# Substitutions in a nanobody against 5-carboxymethyl-2-hydroxymuconate isomerase

The starting design was a 123-residue nanobody (VHH) with no reliably predicted position on its target, 5-carboxymethyl-2-hydroxymuconate isomerase from Gammaproteobacteria. All structures and effects on binding came from computational prediction, and none was measured.

Target sequence: MPHLTIQVTPNVSIAHEESFLKVLNKVLWDSGHFGKATDIKARIIPVETFLVGVEDDEQANGFVYAHLKIMSGRDILIRNQLAEQLVATIEQTLGAEQSGRASLQVCVEVEEISAVYHKKMLNS

Starting nanobody: DVQLVESGGGLVQPGGSLRLSCVASGFKFFYYMMGWVRQAPGKGLEWVSDILVIGQAFYADSVKGRFAISRDNAKNTLYLQMNRLKPEDTAVYYCARHRGLSRTPGLDSIDIAGQGTQVTVSS

Structure prediction before any mutation:
């Protein structure tokens, strides 16, 4: 734990997806709330079918939805701090890469996982 | 090639100000904690300031309140605003990159430094 899932619409430009995930993991690592860097697991899930709003204008709007799941027991101030840091980093990193005029929403949710979570190491 | 190129040094009077810049190339700037170190004539390296990717900054006690570190990740550029300069600030100032896992400020995790820019504070 933690797990970071990034859902993106096709009209969001991400020049280097691995580099983007590295920056997000570095921000989480720098926060000091995670004691082992290799516990931070991130992935991008491209959205195949999407609609933003109620009108059919598939290039006018898009989104990036970042969902961070962490162990329970962290207070709301820490969860809010992590969310703010992720929003700011996504905006800063991707803002310079967008050449179109689409309106892009950057959305971040930090969720505590339930009390039941199991992890085992293989080949360690 | 990894390069860090400092600029903005010079001669100033006590109480004056300078702004140093460091342009980075050859690596992904926004992955790394970046900072400034300095070396006065005949002295060892002294840590000055570090800044995390997200802009949290750390300062040596000797410069706290007078210096301000900042970064522009879009321009791959690190800055040091130096105010109320004193003769003891006279040194070569080096831009420094920390190893990729480092989140602790100071000299220990610096892996690359630039060629430096001279700052001289004299009447």
């Amino acid at each position: 734990m933690p797990h970071l899932t990034i859902q993106v619409t096709p009209n969001v430009s991400i020049a280097h997806e691995e580099s983007f995930l590295k920056v997000l993991n570095k921000v989480l690592w720098d926060s000091g709330h995670f004691g082992k860097a290799t516990d931070i697991k991130a992935r991008i899930i491209p959205v195949e079918t999407f609609l933003v709003g109620v009108e059919d204008d598939e290039q006018a709007n898009g989104f990036v939805y970042a969902h961070l799941k962490i162990m329970s027991g962290r207070d709301i101030l820490i969860r809010n701090q992590l969310a703010e840091q992720l929003v700011a980093t996504i905006e800063q990193t991707l803002g310079a890469e967008q050449s179109g005029r689409a309106s892009l929403q950057v959305c971040v949710e930090v969720e505590e996982i339930s009390a039941v979570y199991h992890k085992k190491m293989l080949n360690s | 090639d990894v390069q860090l190129v400092e600029s903005g040094g010079g001669l100033v009077q006590p109480g004056g100000s300078l702004r140093l810049s460091c342009v980075a190339s050859g690596f992904k700037f926004f992955y790394y904690m970046m900072g400034w170190v300095r070396q006065a004539p005949g002295k060892g390296l002294e840590w000055v300031s570090d800044i995390l990717v997200i802009g949290q900054a750390f300062y040596a006690d000797s410069v706290k309140g007078r210096f301000a570190i900042s970064r522009d990740n879009a321009k791959n550029t690190l800055y040091l605003q130096m105010n109320r300069l004193k003769p003891e600030d006279t040194a070569v100032y080096y831009c420094a990159r920390h190893r990729g896992l480092s989140r602790t400020p100071g000299l220990d995790s610096i892996d690359i430094a630039g060629q430096g820019t001279q700052v001289t504070v004299s009447s």

Residues are numbered sequentially along each chain, not by an antibody scheme, and CDR1, CDR2 and CDR3 are the nanobody's variable loops. Each trial was made on, and compared with, the current lead, meaning the best design up to that point.

## Trial 1

The substitution was arginine 103 to threonine, in the binder's CDR3. Without a settled pose, Arg103 had no assignable partners. Predicted affinity fell, and the starting design remained the current lead. The variant could not be placed reliably either, so it was unclear whether the lost charge or the shorter reach mattered.

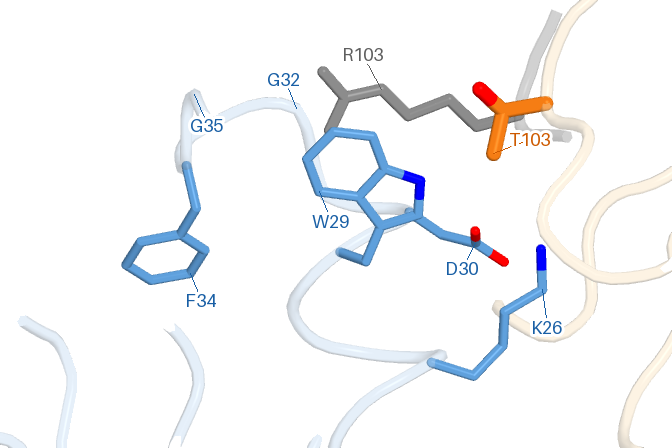
Arginine 103 to threonine, with the old side chain in gray, the new one in orange, and target residues including Trp29, Asp30 and Phe34 in blue. Dashes in these pictures mark polar contacts in a single prediction; the text follows the consensus of the predictions, so the two can differ.

## Trial 2

In the binder's CDR2, valine 53 to glutamine replaced a small hydrophobic residue, whose contacts were unknown, with a longer polar one. This was computed to be unfavorable. The pose stayed uncertain, leaving only a tentative inference that the position preferred a nonpolar side chain.

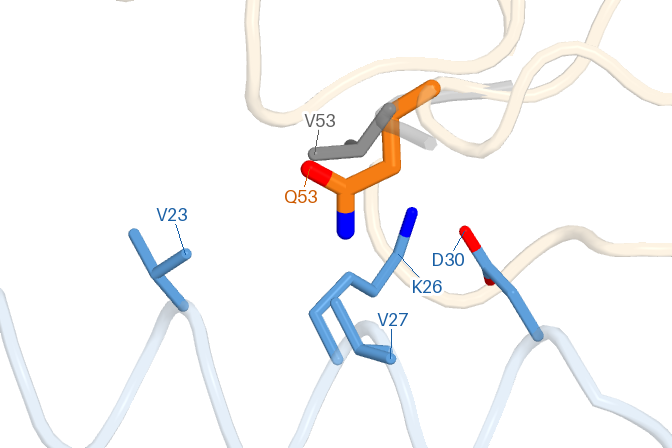
Valine 53 to glutamine, beside target Val23, Lys26, Val27 and Asp30.

## Trial 3

Two binder substitutions came together: isoleucine 54 to histidine in CDR2 and leucine 101 to methionine in CDR3. Neither original residue had defined contacts. The pair lowered predicted affinity. No dependable interface emerged to explain why, and the two effects could not be separated.

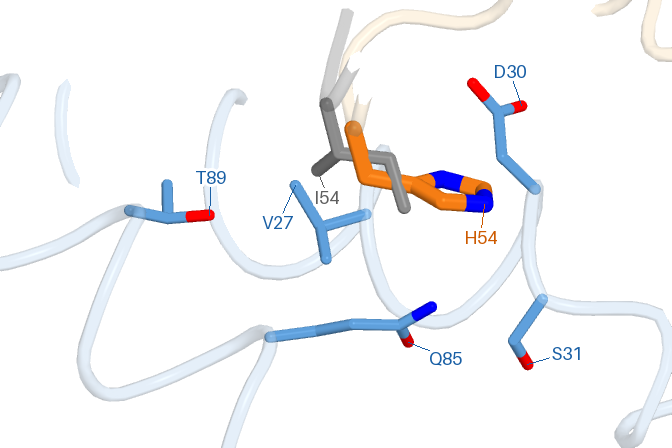
Isoleucine 54 to histidine, with target Val27, Asp30, Gln85 and Thr89.

## Trial 4

Changing the binder's arginine 103 to asparagine put a short, neutral amide in place of a long cation whose partners were undetermined. Predicted affinity dropped. Asparagine can form hydrogen bonds but apparently could not stand in for arginine, though there was no trustworthy pose to show the reason.

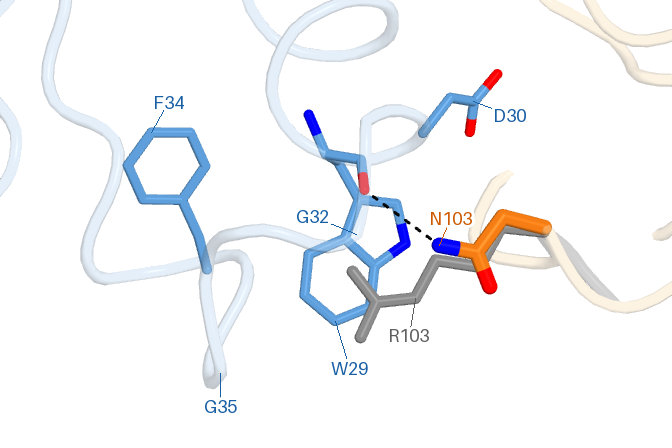
Arginine 103 to asparagine, near target Trp29, Asp30, Gly32 and Phe34.

## Trial 5

In the binder's CDR1, lysine 28 to arginine preserved the positive charge at a position with no established contacts. Predicted affinity was essentially unchanged, and the substitution was not kept. Arg28 lay against target Val23, but that contact brought no evident advantage.

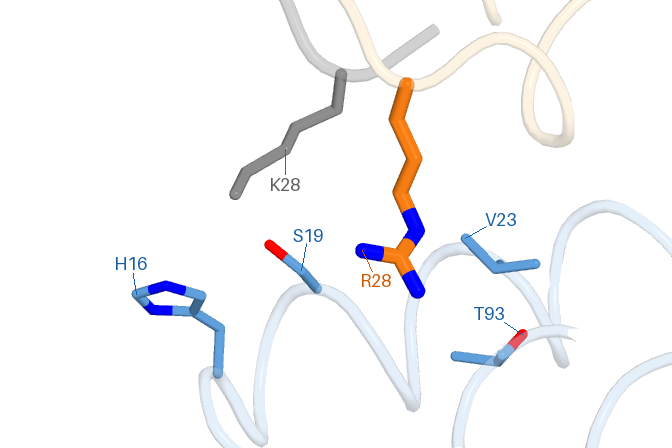
Lysine 28 to arginine, with target His16, Ser19, Val23 and Thr93.

## Trial 6

This trial combined tyrosine 31 to arginine in CDR1 with arginine 103 to phenylalanine in CDR3. What either binder residue had touched was unresolved. The combination was computed to be unfavorable. It moved a positive charge from one loop to another, but the variant's placement was too doubtful to explain the loss or assign it to one substitution.

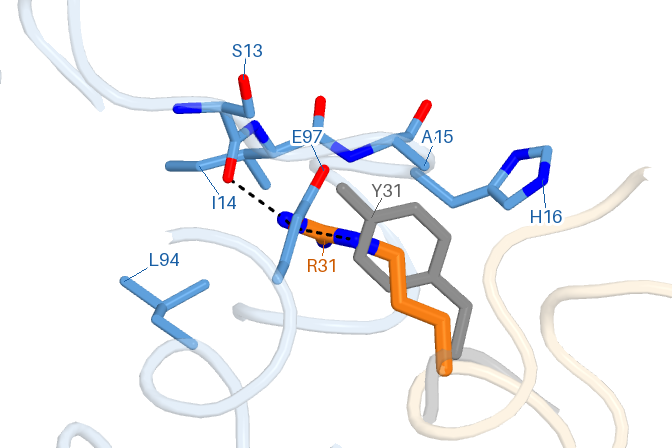
Tyrosine 31 to arginine, with the old binder laid onto the new pose near target Ser13, Ile14, His16 and Glu97.

## Trial 7

Valine 53 to alanine trimmed a binder side chain, still without known partners, to a methyl group. The computed effect was about neutral, so the current lead kept valine. Ala53 only grazed target Asp30, and the tolerance of so small a residue suggested that valine had contributed little.

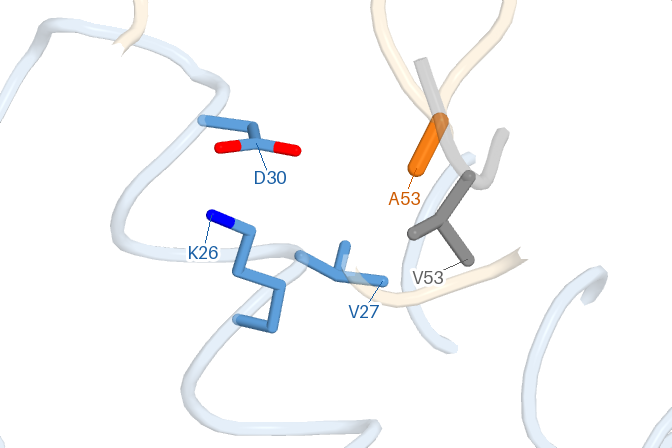
Valine 53 to alanine, alongside target Lys26, Val27 and Asp30.

## Trial 8

Leucine 101 to tyrosine introduced an aromatic ring into the binder's CDR3, where the leucine's contacts were undefined. Predicted affinity declined. The ring may have been harder to accommodate, but no reliable complex was available to support that idea.

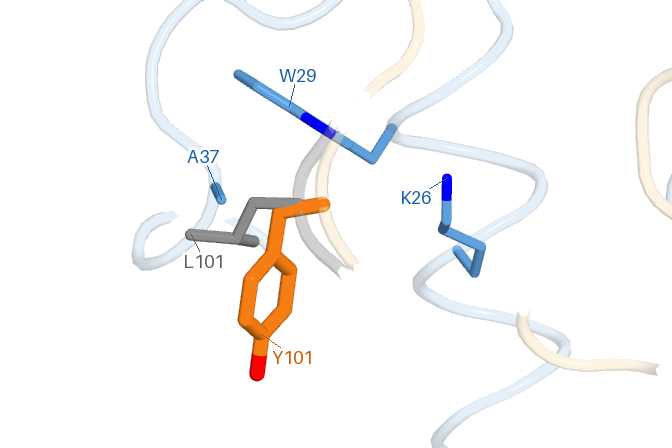
Leucine 101 to tyrosine, with target Lys26, Trp29 and Ala37.

## Trial 9

The binder received phenylalanine 30 to methionine in CDR1 and valine 53 to methionine in CDR2. Neither old side chain had an identifiable place on the target. Predicted affinity rose, and the double variant became the current lead.

The nanobody now had a defined pose, with Met30 resting on target Val23 and Gln92, and Met53 on target Val23, Lys26 and Val27. Flexible, nonpolar methionines plausibly suited this helical surface, where they could fit around the valines and the hydrocarbon portion of the lysine. Neither substitution was tested alone, so the credit belonged to the pair.

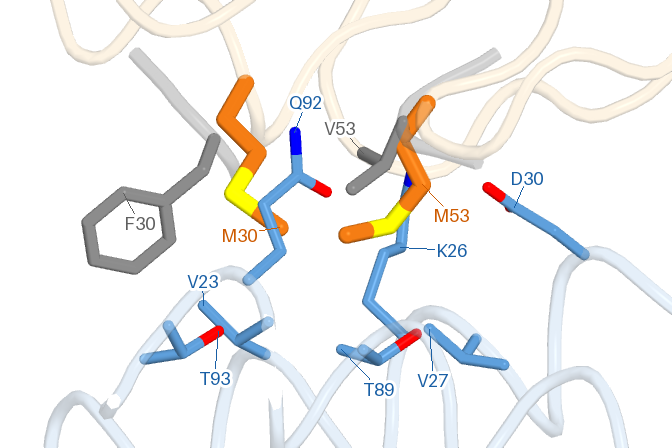
Phenylalanine 30 to methionine and valine 53 to methionine, among target Val23, Lys26, Val27 and Gln92.

## Trial 10

Arginine 103 to threonine was tried again, now with both methionines present. In the current lead, Arg103 formed hydrogen bonds to the backbone of target Trp29 and Phe34 and lay against Trp29, Asp30 and Gly32. Predicted affinity fell sharply.

The variant lost its defined pose. Arginine had reached a spot where a target helix gave way to a loop, and such places often expose backbone carbonyls to hydrogen-bond donors. Threonine was probably too short to bridge them.

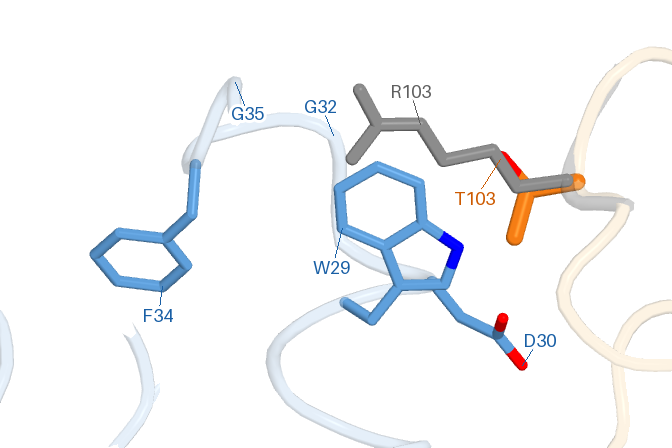
Arginine 103 to threonine, with the variant laid onto the earlier design's pose beside target Trp29, Asp30, Gly32 and Phe34.

## Trial 11

Arginine 103 to methionine placed a long, uncharged side chain where the binder had bonded to the backbone of target Trp29 and Phe34. The substitution was computed to be strongly unfavorable, and the nanobody could no longer be placed with confidence. Methionine retains much of arginine's reach but has no side-chain donors, which suggested that length and packing alone were insufficient.

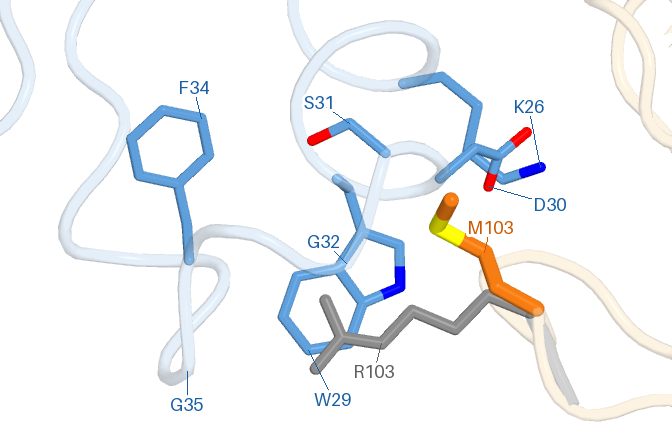
Arginine 103 to methionine, overlaid on the earlier design's pose with target Trp29, Asp30, Gly32 and Phe34.

## Trial 12

Leucine 52 to glycine in CDR2 accompanied arginine 103 to threonine. Binder Leu52 had leaned on target Asp30, which Arg103 also touched while making its hydrogen bonds. A large drop in predicted affinity followed, and the pose became uncertain. The threonine substitution had been very costly by itself in trial 10, so any added cost of removing the leucine side chain could not be judged.

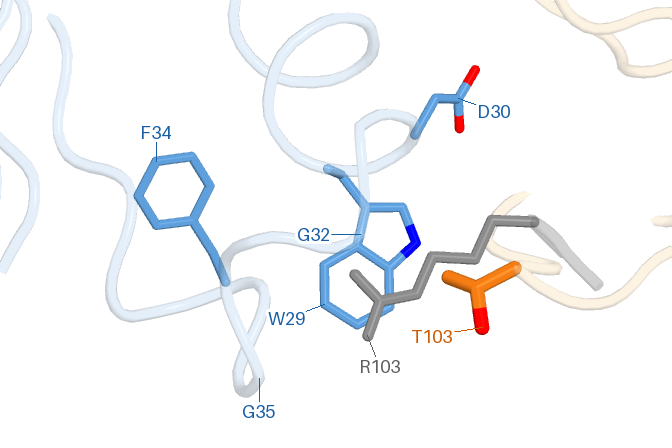
Arginine 103 to threonine, with this variant superimposed on the earlier design's pose near target Trp29, Asp30 and Phe34.

## Trial 13

Isoleucine 54 to leucine shifted a branch point in a binder CDR2 side chain that had contacted target Gln85 and Thr89. Predicted affinity rose greatly, and the substitution joined the two methionines in the current lead.

Leu54 kept the contact with target Gln85 and met Val27 and Ala88 in place of Thr89, spanning two helical segments. Elsewhere, binder Lys28 gained contact with target Val23 and binder Met30 with target Thr89, while binder Arg103 lost touch with target Gly32. Since leucine and isoleucine are alike in size and hydrophobicity, shape was the likely cause: branching farther from the backbone may have allowed a closer fit.

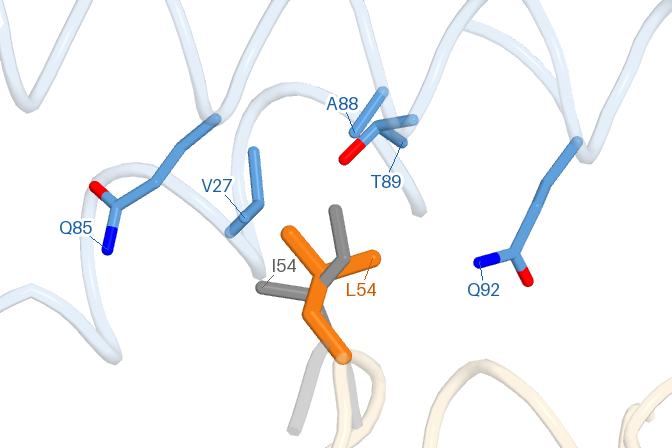
Isoleucine 54 to leucine, among target Val27, Gln85, Ala88 and Thr89.

## Trial 14

Both substitutions lay in the binder's CDR3: leucine 101 to tyrosine and arginine 103 to leucine. Leu101 had used its backbone to hydrogen-bond to target Trp29, while Arg103 bonded to the target backbone at Trp29 and Phe34 and touched Asp30. Together they were computed to be highly unfavorable.

No reliable pose remained. Losing arginine's donors was a plausible cause, but tyrosine at 101 had also lowered predicted affinity in trial 8, so both may have contributed.

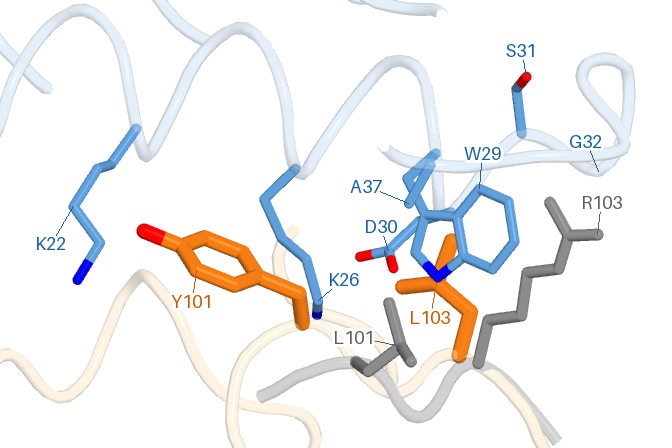
Leucine 101 to tyrosine and arginine 103 to leucine, laid onto the earlier design's pose by target Lys26, Trp29, Asp30 and Ala37.

## Trial 15

Lysine 28 to isoleucine exchanged a charged binder residue in CDR1, which had rested on target Val23, for a branched hydrophobic one. Predicted affinity increased, and Ile28 was carried forward in the current lead.

The new side chain sat against target Ser19 instead. A less flexible, uncharged residue may have been cheaper to immobilize and shield from water, consistent with the lack of gain from arginine in trial 5. The contacts alone did not explain the improvement.

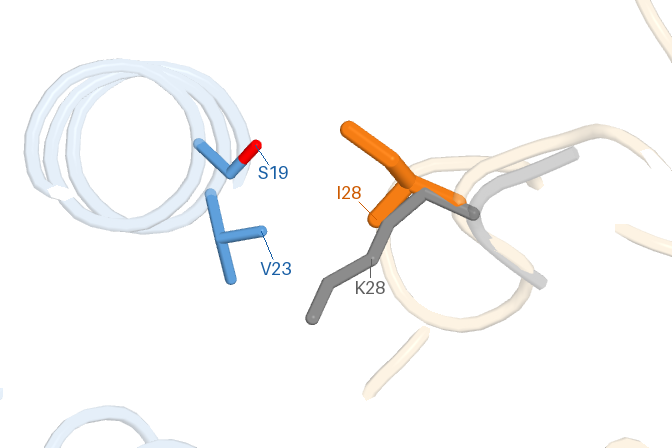
Lysine 28 to isoleucine, next to target Ser19 and Val23.

## Trial 16

Methionine 30 to lysine put a charge on a binder CDR1 residue that had nestled against target Val23, Thr89 and Gln92. Predicted affinity fell steeply, and methionine was retained.

Lys30 made only glancing contact with target Val23 and Thr93. Binder Met53 picked up contact with target Val23, but binder Leu54 parted from target Ala88, and the binder's framework residue Asn73 lost its hydrogen bond to target Gln92. The charged tip probably suited this partly nonpolar patch poorly and disturbed the neighboring contacts.

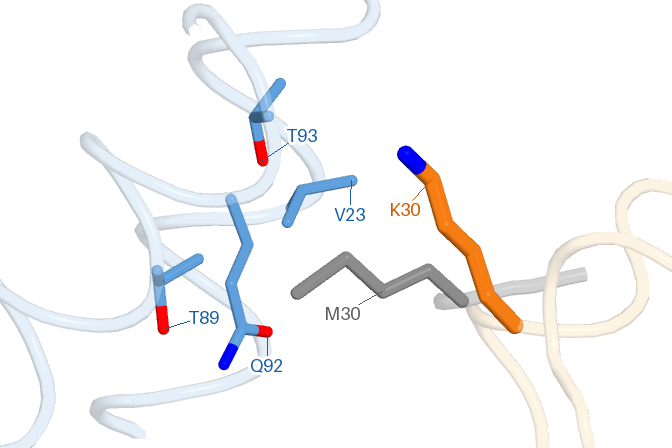
Methionine 30 to lysine, with target Val23, Thr89, Gln92 and Thr93.

## The best design and what the target wants

The best design came from trial 15 and carried four substitutions: lysine 28 to isoleucine, phenylalanine 30 to methionine, valine 53 to methionine and isoleucine 54 to leucine. Its predicted affinity was far above that of the start, and its interface was modelled with confidence.

Final nanobody: DVQLVESGGGLVQPGGSLRLSCVASGFIFMYYMMGWVRQAPGKGLEWVSDILMLGQAFYADSVKGRFAISRDNAKNTLYLQMNRLKPEDTAVYYCARHRGLSRTPGLDSIDIAGQGTQVTVSS

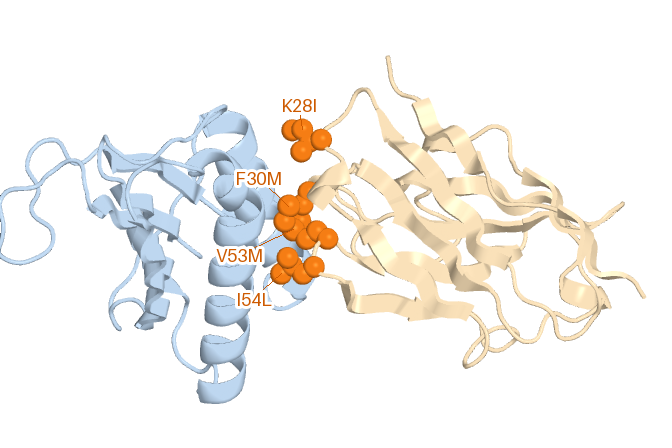
The whole final complex, with the target in pale blue, the binder in pale orange and the side chains that differ from the start as orange spheres.

The predictions favored nonpolar binder side chains of suitable shape against the target's helices. Flexible Met30 covered target Val23, Thr89 and Gln92, and Met53 covered target Lys26 and Val27. Leu54 bridged target Val27, Gln85 and Ala88, while Ile28 met target Ser19. They also favored a long hydrogen-bond donor at binder position 103, where arginine reached the backbone of target Trp29 and Phe34.

Four other unchanged binder residues completed the interface. Tyr31 lay along target Lys22 and Lys26, and Leu101 against target Trp29, each adding a hydrogen bond from its own backbone. Leu52 touched target Asp30, and Asn73 bonded to target Gln92. The side-chain needs at binder positions 31, 52 and 73 were never isolated.

The predictions argued most strongly against lysine at binder position 30 and against replacing Arg103, since every variant lacking it fared worse. At binder position 54 they much preferred leucine to isoleucine. Glutamine at 53 and tyrosine at 101 were also disfavored, although each was tested alone only in a design without a settled pose.